# Design review: an antibody Fv against a Niabella HPt domain-containing protein

The starting design is an antibody Fv that sits across a helical face of an HPt domain-containing protein from Niabella. All structures and binding outcomes here are computed predictions, untested by experiment.

Target, possibly one domain of the full protein: MLATMTEPVLHNAETPYNSLDYLKDLLGNDANAVNDILNEIKVQWQEDRLHLGQAVAATDLEEVKRLLHRIKSTFSPLGPGHVLYLGVVTNGESFLEKRGSLSGDQDYWQKFMEDTEQMVGALPKEAH

Starting design: VH: EVQLQQSGPELVKPGASVKMSCKASGYTFTNVYIHWVKQKPGQGLEWIGFIDPEDGSTKYNEKFKGKATLTSDKSSSTAYMELSSLTSKDSAVYYCARQIKGKSGLHYWGQGTTLTVSS VL: DVLMTQTPLSLPVSLGDQASISCRSSQSLQHGDYPPDLEWYLQKPGQSPKLLIYKVSNRLSGVPDRFSGSGSGTDFTLKISRVEAEDLGVYYCFQSLQGTLTFGGGTKLEIK

Modelled complex:
């Protein structure tokens, strides 16, 4: 078959991922440690989601900026290429910077939180 | 498995300096802070400071500024602490501990380095 | 600096007793509605400290559910519902709110 179908250009560390490989490397492939950090991520995300929802409802732009930076930190152990981390960078921080306000964007932020919640819920557990 | 291996015991004279090490194995020296903690014999824990191995930035407990100097060598995955102008008050066990950035807690600790300062 | 005061300094118990360890900070550790970065460590004789609980009440894996942390503001408590021999050692609270990170003075849990 002549390849007029190009493979997706997803070859390297620039490719978004949803695997735990970065976290596993960080923790020396210790499954219990990986699961502890995943639990900490889930705990922090529940707190962050609550506060982000409150800040969006209050149209508090500066608090939303602060929370997006914090949420980025919540996901940082997954690595800078992980879909959760990149989601905060692109759909959170970059979107807000371009908009410059929360005006008219309540449904956008609700979807952002719901999509993030789904991805957090999809994080796998490490088997022993 | 992540391990922090600290350098062996030190016996030194007052007025000297000592440089102890904390070598990580099982991971790269990224996305972490390395903390240092002092414990005098039979006493509690005292935080000295931390270093970010990515860029070498540090934060110190004010009590230890001028006493402790934290450095790291990313290529060898080793953090260092130098203690200067030693006195008997510096005799203690010194621990290194690893914090994952953005997470709570010092999840991994070295075994400690015993420093004895005596004449 | 934030001072962390633990009481009691020594807590003699019989095995099977409940133990309660208090940690009080000189300043509120609350930052908004977030749980404080208040942690508990156990140092067993001859060993390095080990993290037990982070953010007031969250146990690490392998920490038995007889351990529970609670508190807010300036007042925090670690409880052990039925002390076992492996629980003996010195417990430290730790805060990382601002400036210098500080340990409490320690509470030695020991057999009567």

Binder residues carry H: or L: for the heavy or light chain, and target residues have no prefix. Numbering is sequential along each chain.

In CDR-H3, H:I100 rests against L26, L27, I37 and P77, while the backbone from H:K101 to H:S104 hydrogen-bonds to S76, Q44 and E40. CDR-L1 lies over E47, H51 and R70, and CDR-L2 reaches D36 and Q44. Each design modifies the best one so far, called the working design, and is compared with it.

## H:K103R and L:K55P

H:K103 in CDR-H3 lies among I37, E40, I41, T74 and P77, hydrogen-bonding to Q44 and the T74 backbone. L:K55 in CDR-L2 touches Q44, near the like-charged R70. With both changes, the target is predicted to find the binder a far looser partner.

No reliable pose emerges. Arginine may be too bulky for its site, or proline may distort CDR-L2.

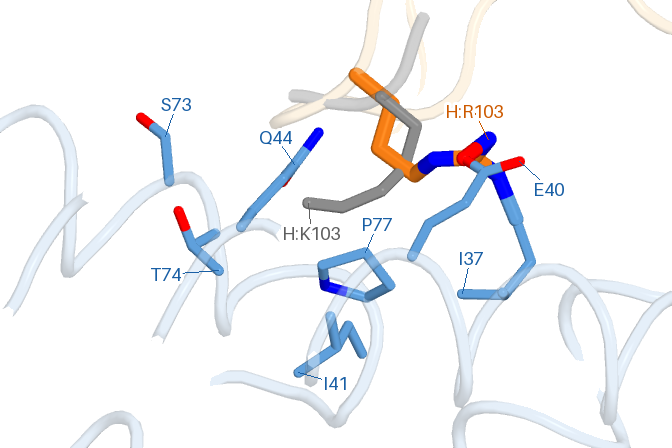
H:K103R among I37, E40, I41 and P77, with the old side chain gray, the new one orange and target residues blue. Only one of the repeated predictions is pictured each time, with dashes for its possible hydrogen bonds; the text counts only contacts that most of the models share.

## H:N31E and H:G102D

H:N31 in CDR-H1 hydrogen-bonds to the S76 backbone, and the backbone of H:G102 in CDR-H3 bonds to Q44. With these changes, the binder's predicted hold loosens greatly.

The binder cannot be placed with confidence. Added negative charge near E40 or lost glycine flexibility could be responsible, but neither change is tested alone.

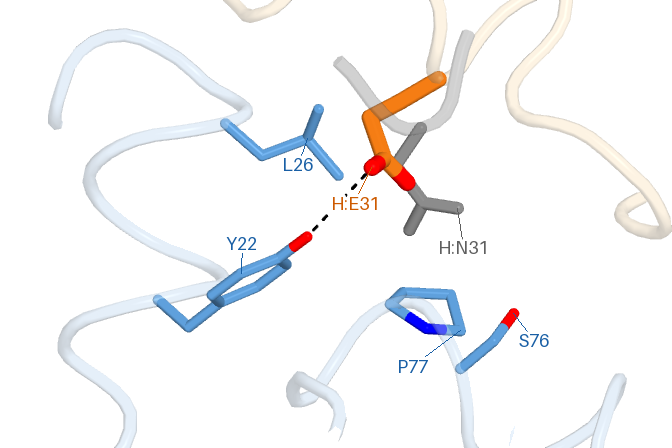
H:N31E with Y22, L26, S76 and P77.

## H:H107R

H:H107 in CDR-H3 only grazes I37 and E40. The computed effect of arginine on binding is favorable, and this becomes the working design.

H:R107 lies against I37 and forms a salt bridge with E40, so its length and positive charge probably suit this acidic helix. Elsewhere, H:N31 gains contact with Y22.

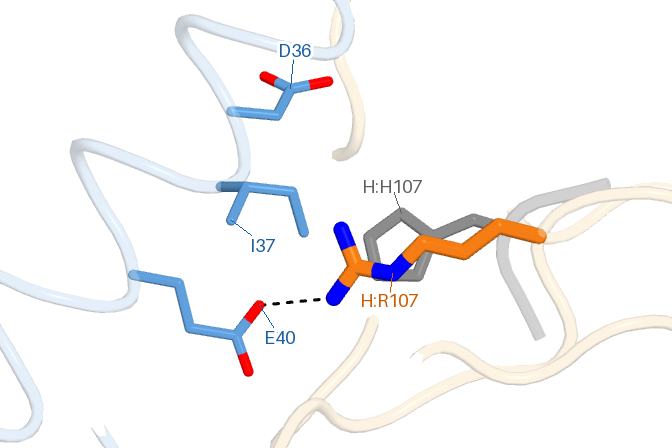
H:H107R beside D36, I37 and E40.

## L:Y34E and L:Y54K

L:Y34 in CDR-L1 rests against E47, H51 and R70, and the framework residue L:Y54 against E40. Carrying both changes, the binder is predicted to be weaker than the working design.

L:E34 forms a salt bridge with R70 but sits near the like-charged E47, while L:K54 pairs with E40. The pose shifts, and H:K103 loses its hydrogen bonds. The new charge pairs apparently do not make up for the aromatic packing they replace.

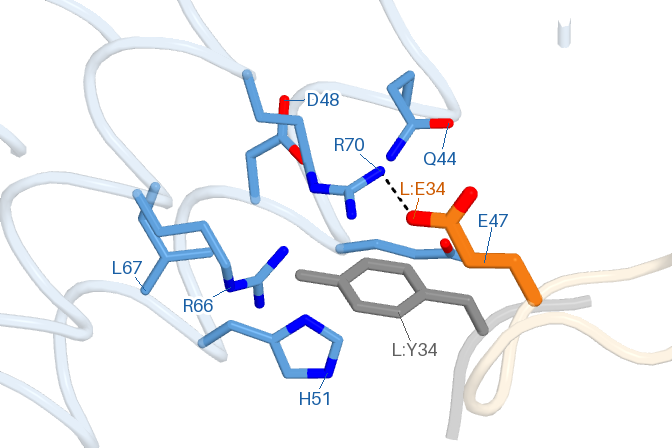
L:Y34E with E47, D48, H51 and R70.

## L:H31D and L:L97F

L:H31 in CDR-L1 brushes R66, and L:L97 in CDR-L3 has no lasting target contact. With both changes in place, the binder is predicted to outbind the working design, and both are carried forward.

L:D31 forms a salt bridge with R70, while L:F97 makes no consistent contact. The bridge need not be the cause, since removing histidine or an indirect effect of phenylalanine could also explain the gain.

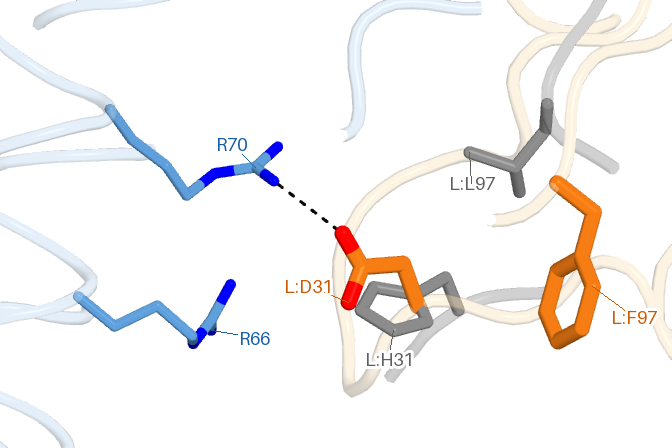
L:H31D and L:L97F, shown with R66 and R70.

## L:S61T and L:S96R

L:S61 in CDR-L2 now only skims D36, and L:S96 in CDR-L3 touches M1. With these changes, the target is expected to find the binder an essentially unchanged partner, so neither is kept.

L:T61 meets N32 and hydrogen-bonds to D36, while L:R96 loses M1. The gains and losses may offset each other.

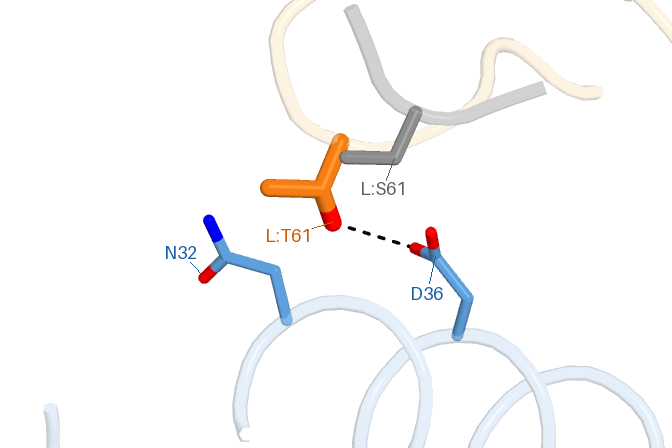
L:S61T beside N32 and D36.

## H:G105A

H:G105 in CDR-H3 makes marginal contact with M1. With alanine, the modelled hold on the target loosens.

H:A105 finds no stable partner, and H:N31 loses Y22, although other contacts form. The contacts do not clearly explain the result; the loop may need glycine's small size or flexibility.

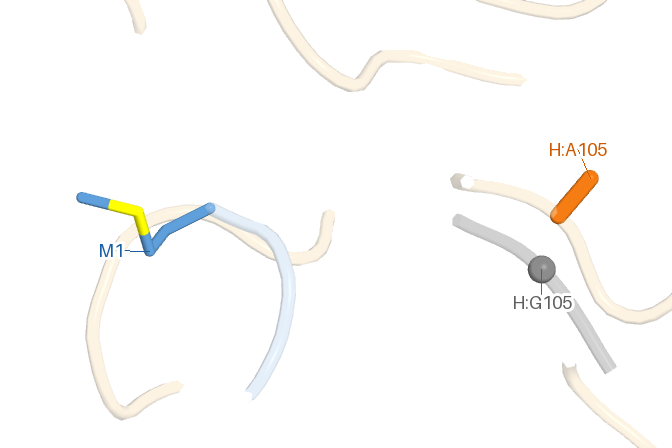
H:G105A, shown with M1.

## H:Q99Y and L:L101M

H:Q99 in CDR-H3 sits against M1, which L:L101 in CDR-L3 touches lightly. The predicted effect of the pair on binding is strongly unfavorable.

Neither new side chain keeps a target contact, and H:N31 loses a hydrogen bond to S76. The replacements may fit poorly where the CDR3 loops meet, though their effects cannot be separated.

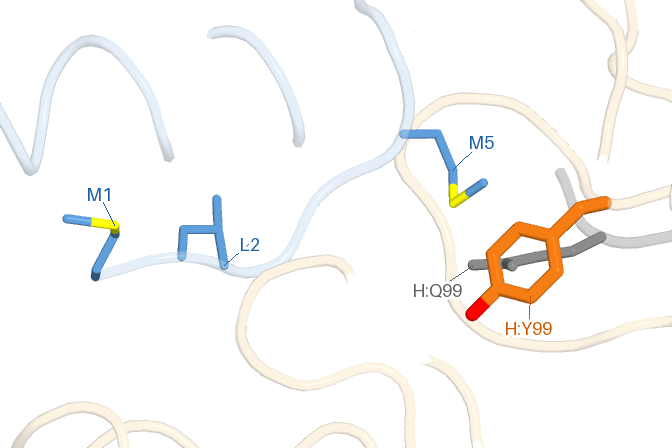
H:Q99Y with M1, L2 and M5.

## H:K101L and L:F94L

H:K101 in CDR-H3 leans on M5, and L:F94 in CDR-L3 grazes M1. Carrying both leucines, the binder is expected to be far weaker than the working design.

H:L101 meets P77 in a shifted pose, while H:I100 loses P77 and H:N31 loses its bonds to S76. A hydrophobic residue here may draw the loop out of position, but L:F94L could also contribute.

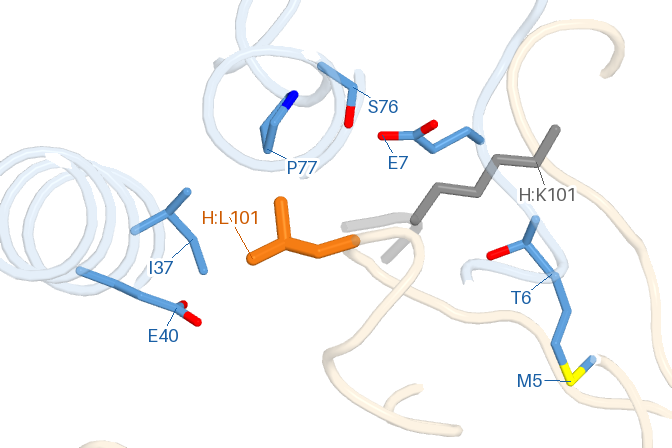
H:K101L with M5, S76 and P77.

## L:D37W

L:D37 in CDR-L1 hydrogen-bonds to the M1 backbone. With tryptophan in place, the binder is predicted to underperform the working design by a wide margin.

L:W37 has no persistent target contact, and a bond between H:N31 and S76 disappears. Although polar contacts form elsewhere, this position seems to favor a small hydrogen-bond acceptor.

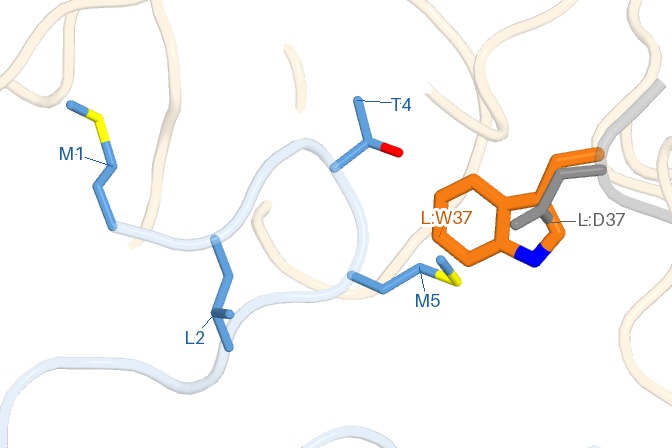
L:D37W with M1, L2, T4 and M5.

## H:K101V and L:D37M

H:K101 contacts M5, and L:D37 bonds to the M1 backbone. With valine and methionine there, the target is predicted to find the binder a much looser partner.

The pose shifts, with H:V101 against L26 and P77 and L:M37 making no stable contact. H:I100 loses L27, and H:N31 its bonds to S76. Both changes echo earlier hydrophobic replacements at these positions, so either could be responsible.

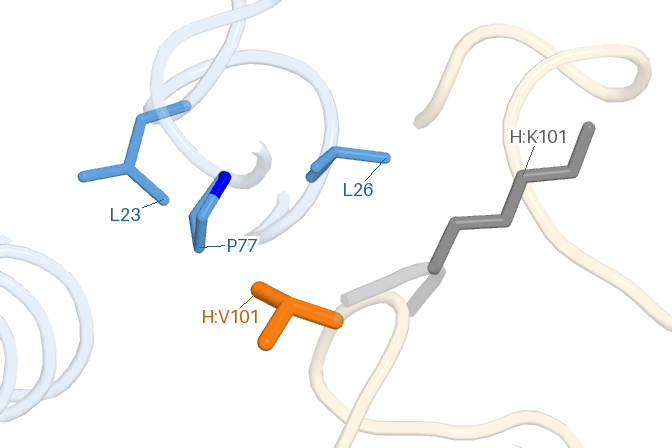
H:K101V with L23, L26 and P77, the old binder overlaid on the new pose.

## L:D33S

L:D33 in CDR-L1 just reaches H51. With serine, the computed hold is about the same, and the working design stands.

L:S33 hydrogen-bonds to H51, and H:T28 to D25. Such peripheral bonds may offer little over bonds to water.

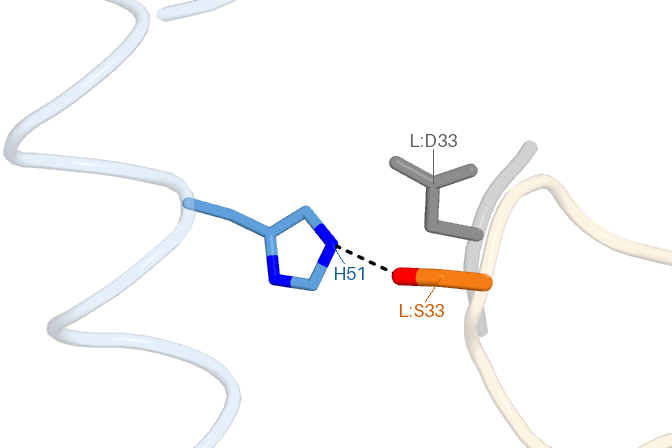
L:D33S beside H51.

## L:S96N

L:S96 in CDR-L3 rests against M1. The predicted effect of asparagine on binding is roughly null, and serine stays.

L:N96 keeps only a faint contact with M1. As with arginine, this suggests that the contact contributes little.

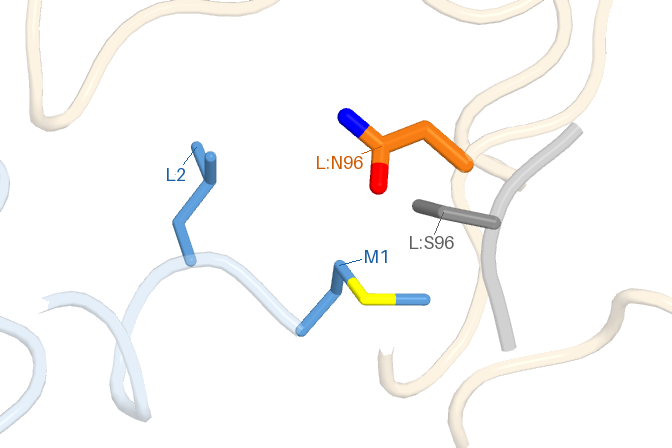
L:S96N with M1 and L2.

## H:K103M

H:K103 now contacts I37, E40, Q44 and P77, hydrogen-bonding to Q44 and the T74 backbone. Carrying methionine, the binder is predicted to be stronger than the working design and replaces it.

H:M103 gives up those bonds and settles among I37, E40, I41, T74 and P77. Nearby, the H:K101 backbone gains a bond to S76, and H:S104 one to E40. This largely nonpolar site probably suits a flexible, uncharged side chain better than lysine or arginine.

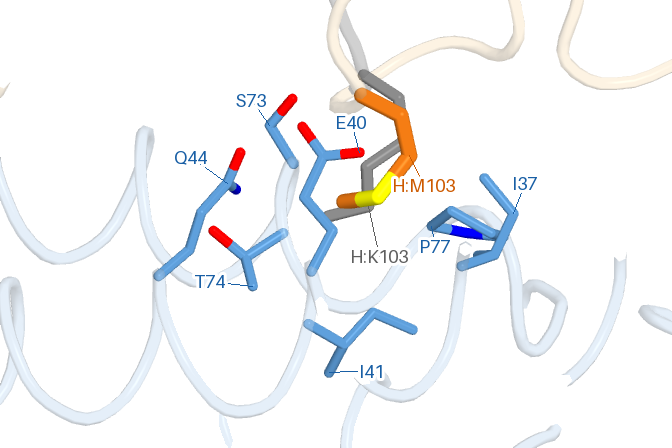
H:K103M among I37, E40, I41, T74 and P77.

## H:G102F and H:S104I

In CDR-H3, the H:G102 backbone bonds to Q44, and H:S104 bonds to E40 through both backbone and side chain. With these changes in place, the binder's predicted binding falls far short of the working design's.

H:F102 meets M5, T6, S73 and S76 but loses Q44, and H:I104 keeps only the backbone bond to E40. H:N31 and H:K101 lose bonds to S76. Bulk at either position may disturb the loop's close fit.

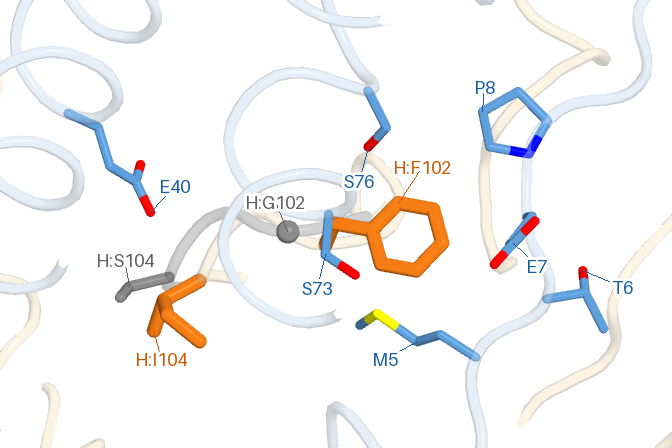
H:G102F and H:S104I with M5, T6, E40, S73 and S76.

## L:D31A

In the working design, L:D31 now only brushes R66. With alanine there, the target is expected to find the binder much the same partner, and aspartate stays.

L:A31 makes no lasting contact, which suggests that the earlier salt bridge to R70 is dispensable.

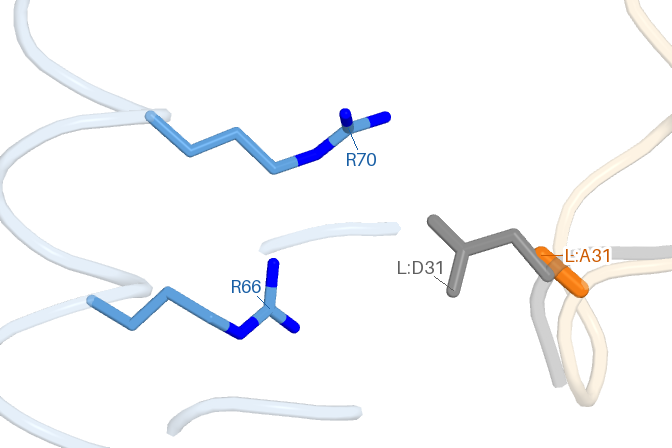
L:D31A, shown with R66 and R70.

## The best design

The best design carries H:K103M, H:H107R, L:H31D and L:L97F. It is predicted to bind far better than the starting design, with a confidently modelled interface.

Final design: VH: EVQLQQSGPELVKPGASVKMSCKASGYTFTNVYIHWVKQKPGQGLEWIGFIDPEDGSTKYNEKFKGKATLTSDKSSSTAYMELSSLTSKDSAVYYCARQIKGMSGLRYWGQGTTLTVSS VL: DVLMTQTPLSLPVSLGDQASISCRSSQSLQDGDYPPDLEWYLQKPGQSPKLLIYKVSNRLSGVPDRFSGSGSGTDFTLKISRVEAEDLGVYYCFQSFQGTLTFGGGTKLEIK

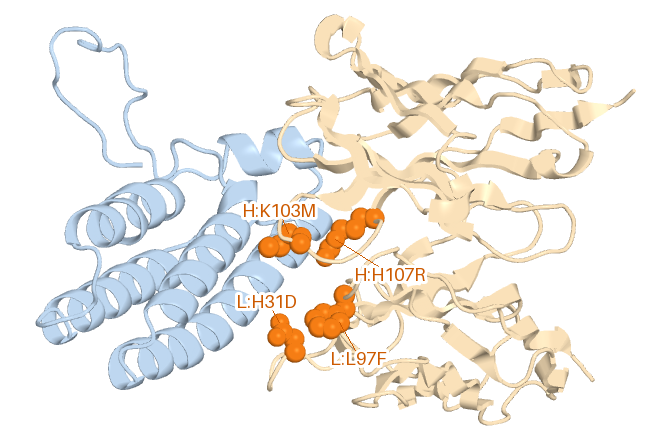
The whole final complex, with the target pale blue, the binder pale orange and side chains that differ from the start as orange spheres.

## What this target wants

The predictions favor an interface centered on CDR-H3. The clearest preferences, each isolated by a single change, are for flexible, nonpolar H:M103 among I37, I41 and P77, and long, positive H:R107 beside E40. Hydrophobic H:I100 covers L26, L27 and P77, though it is never varied.

Around that core, the predictions favor keeping H:G102 and H:G105 small, H:N31, H:Q99, H:K101 and H:S104 polar, L:D37 small and acidic, and L:Y34 and L:Y54 aromatic. Except for H:G105 and L:D37, this evidence comes from paired changes. L:H31D and L:L97F help together, although alanine serves as well as that aspartate, and L:D33 and L:S96 tolerate the replacements tried.

The predictions argue against bulk on either side of H:M103, hydrophobic replacements for H:K101 or L:D37, and trading the light-chain tyrosines for charges. They favor preserving the fit of CDR-H3 over adding hydrogen bonds at the rim.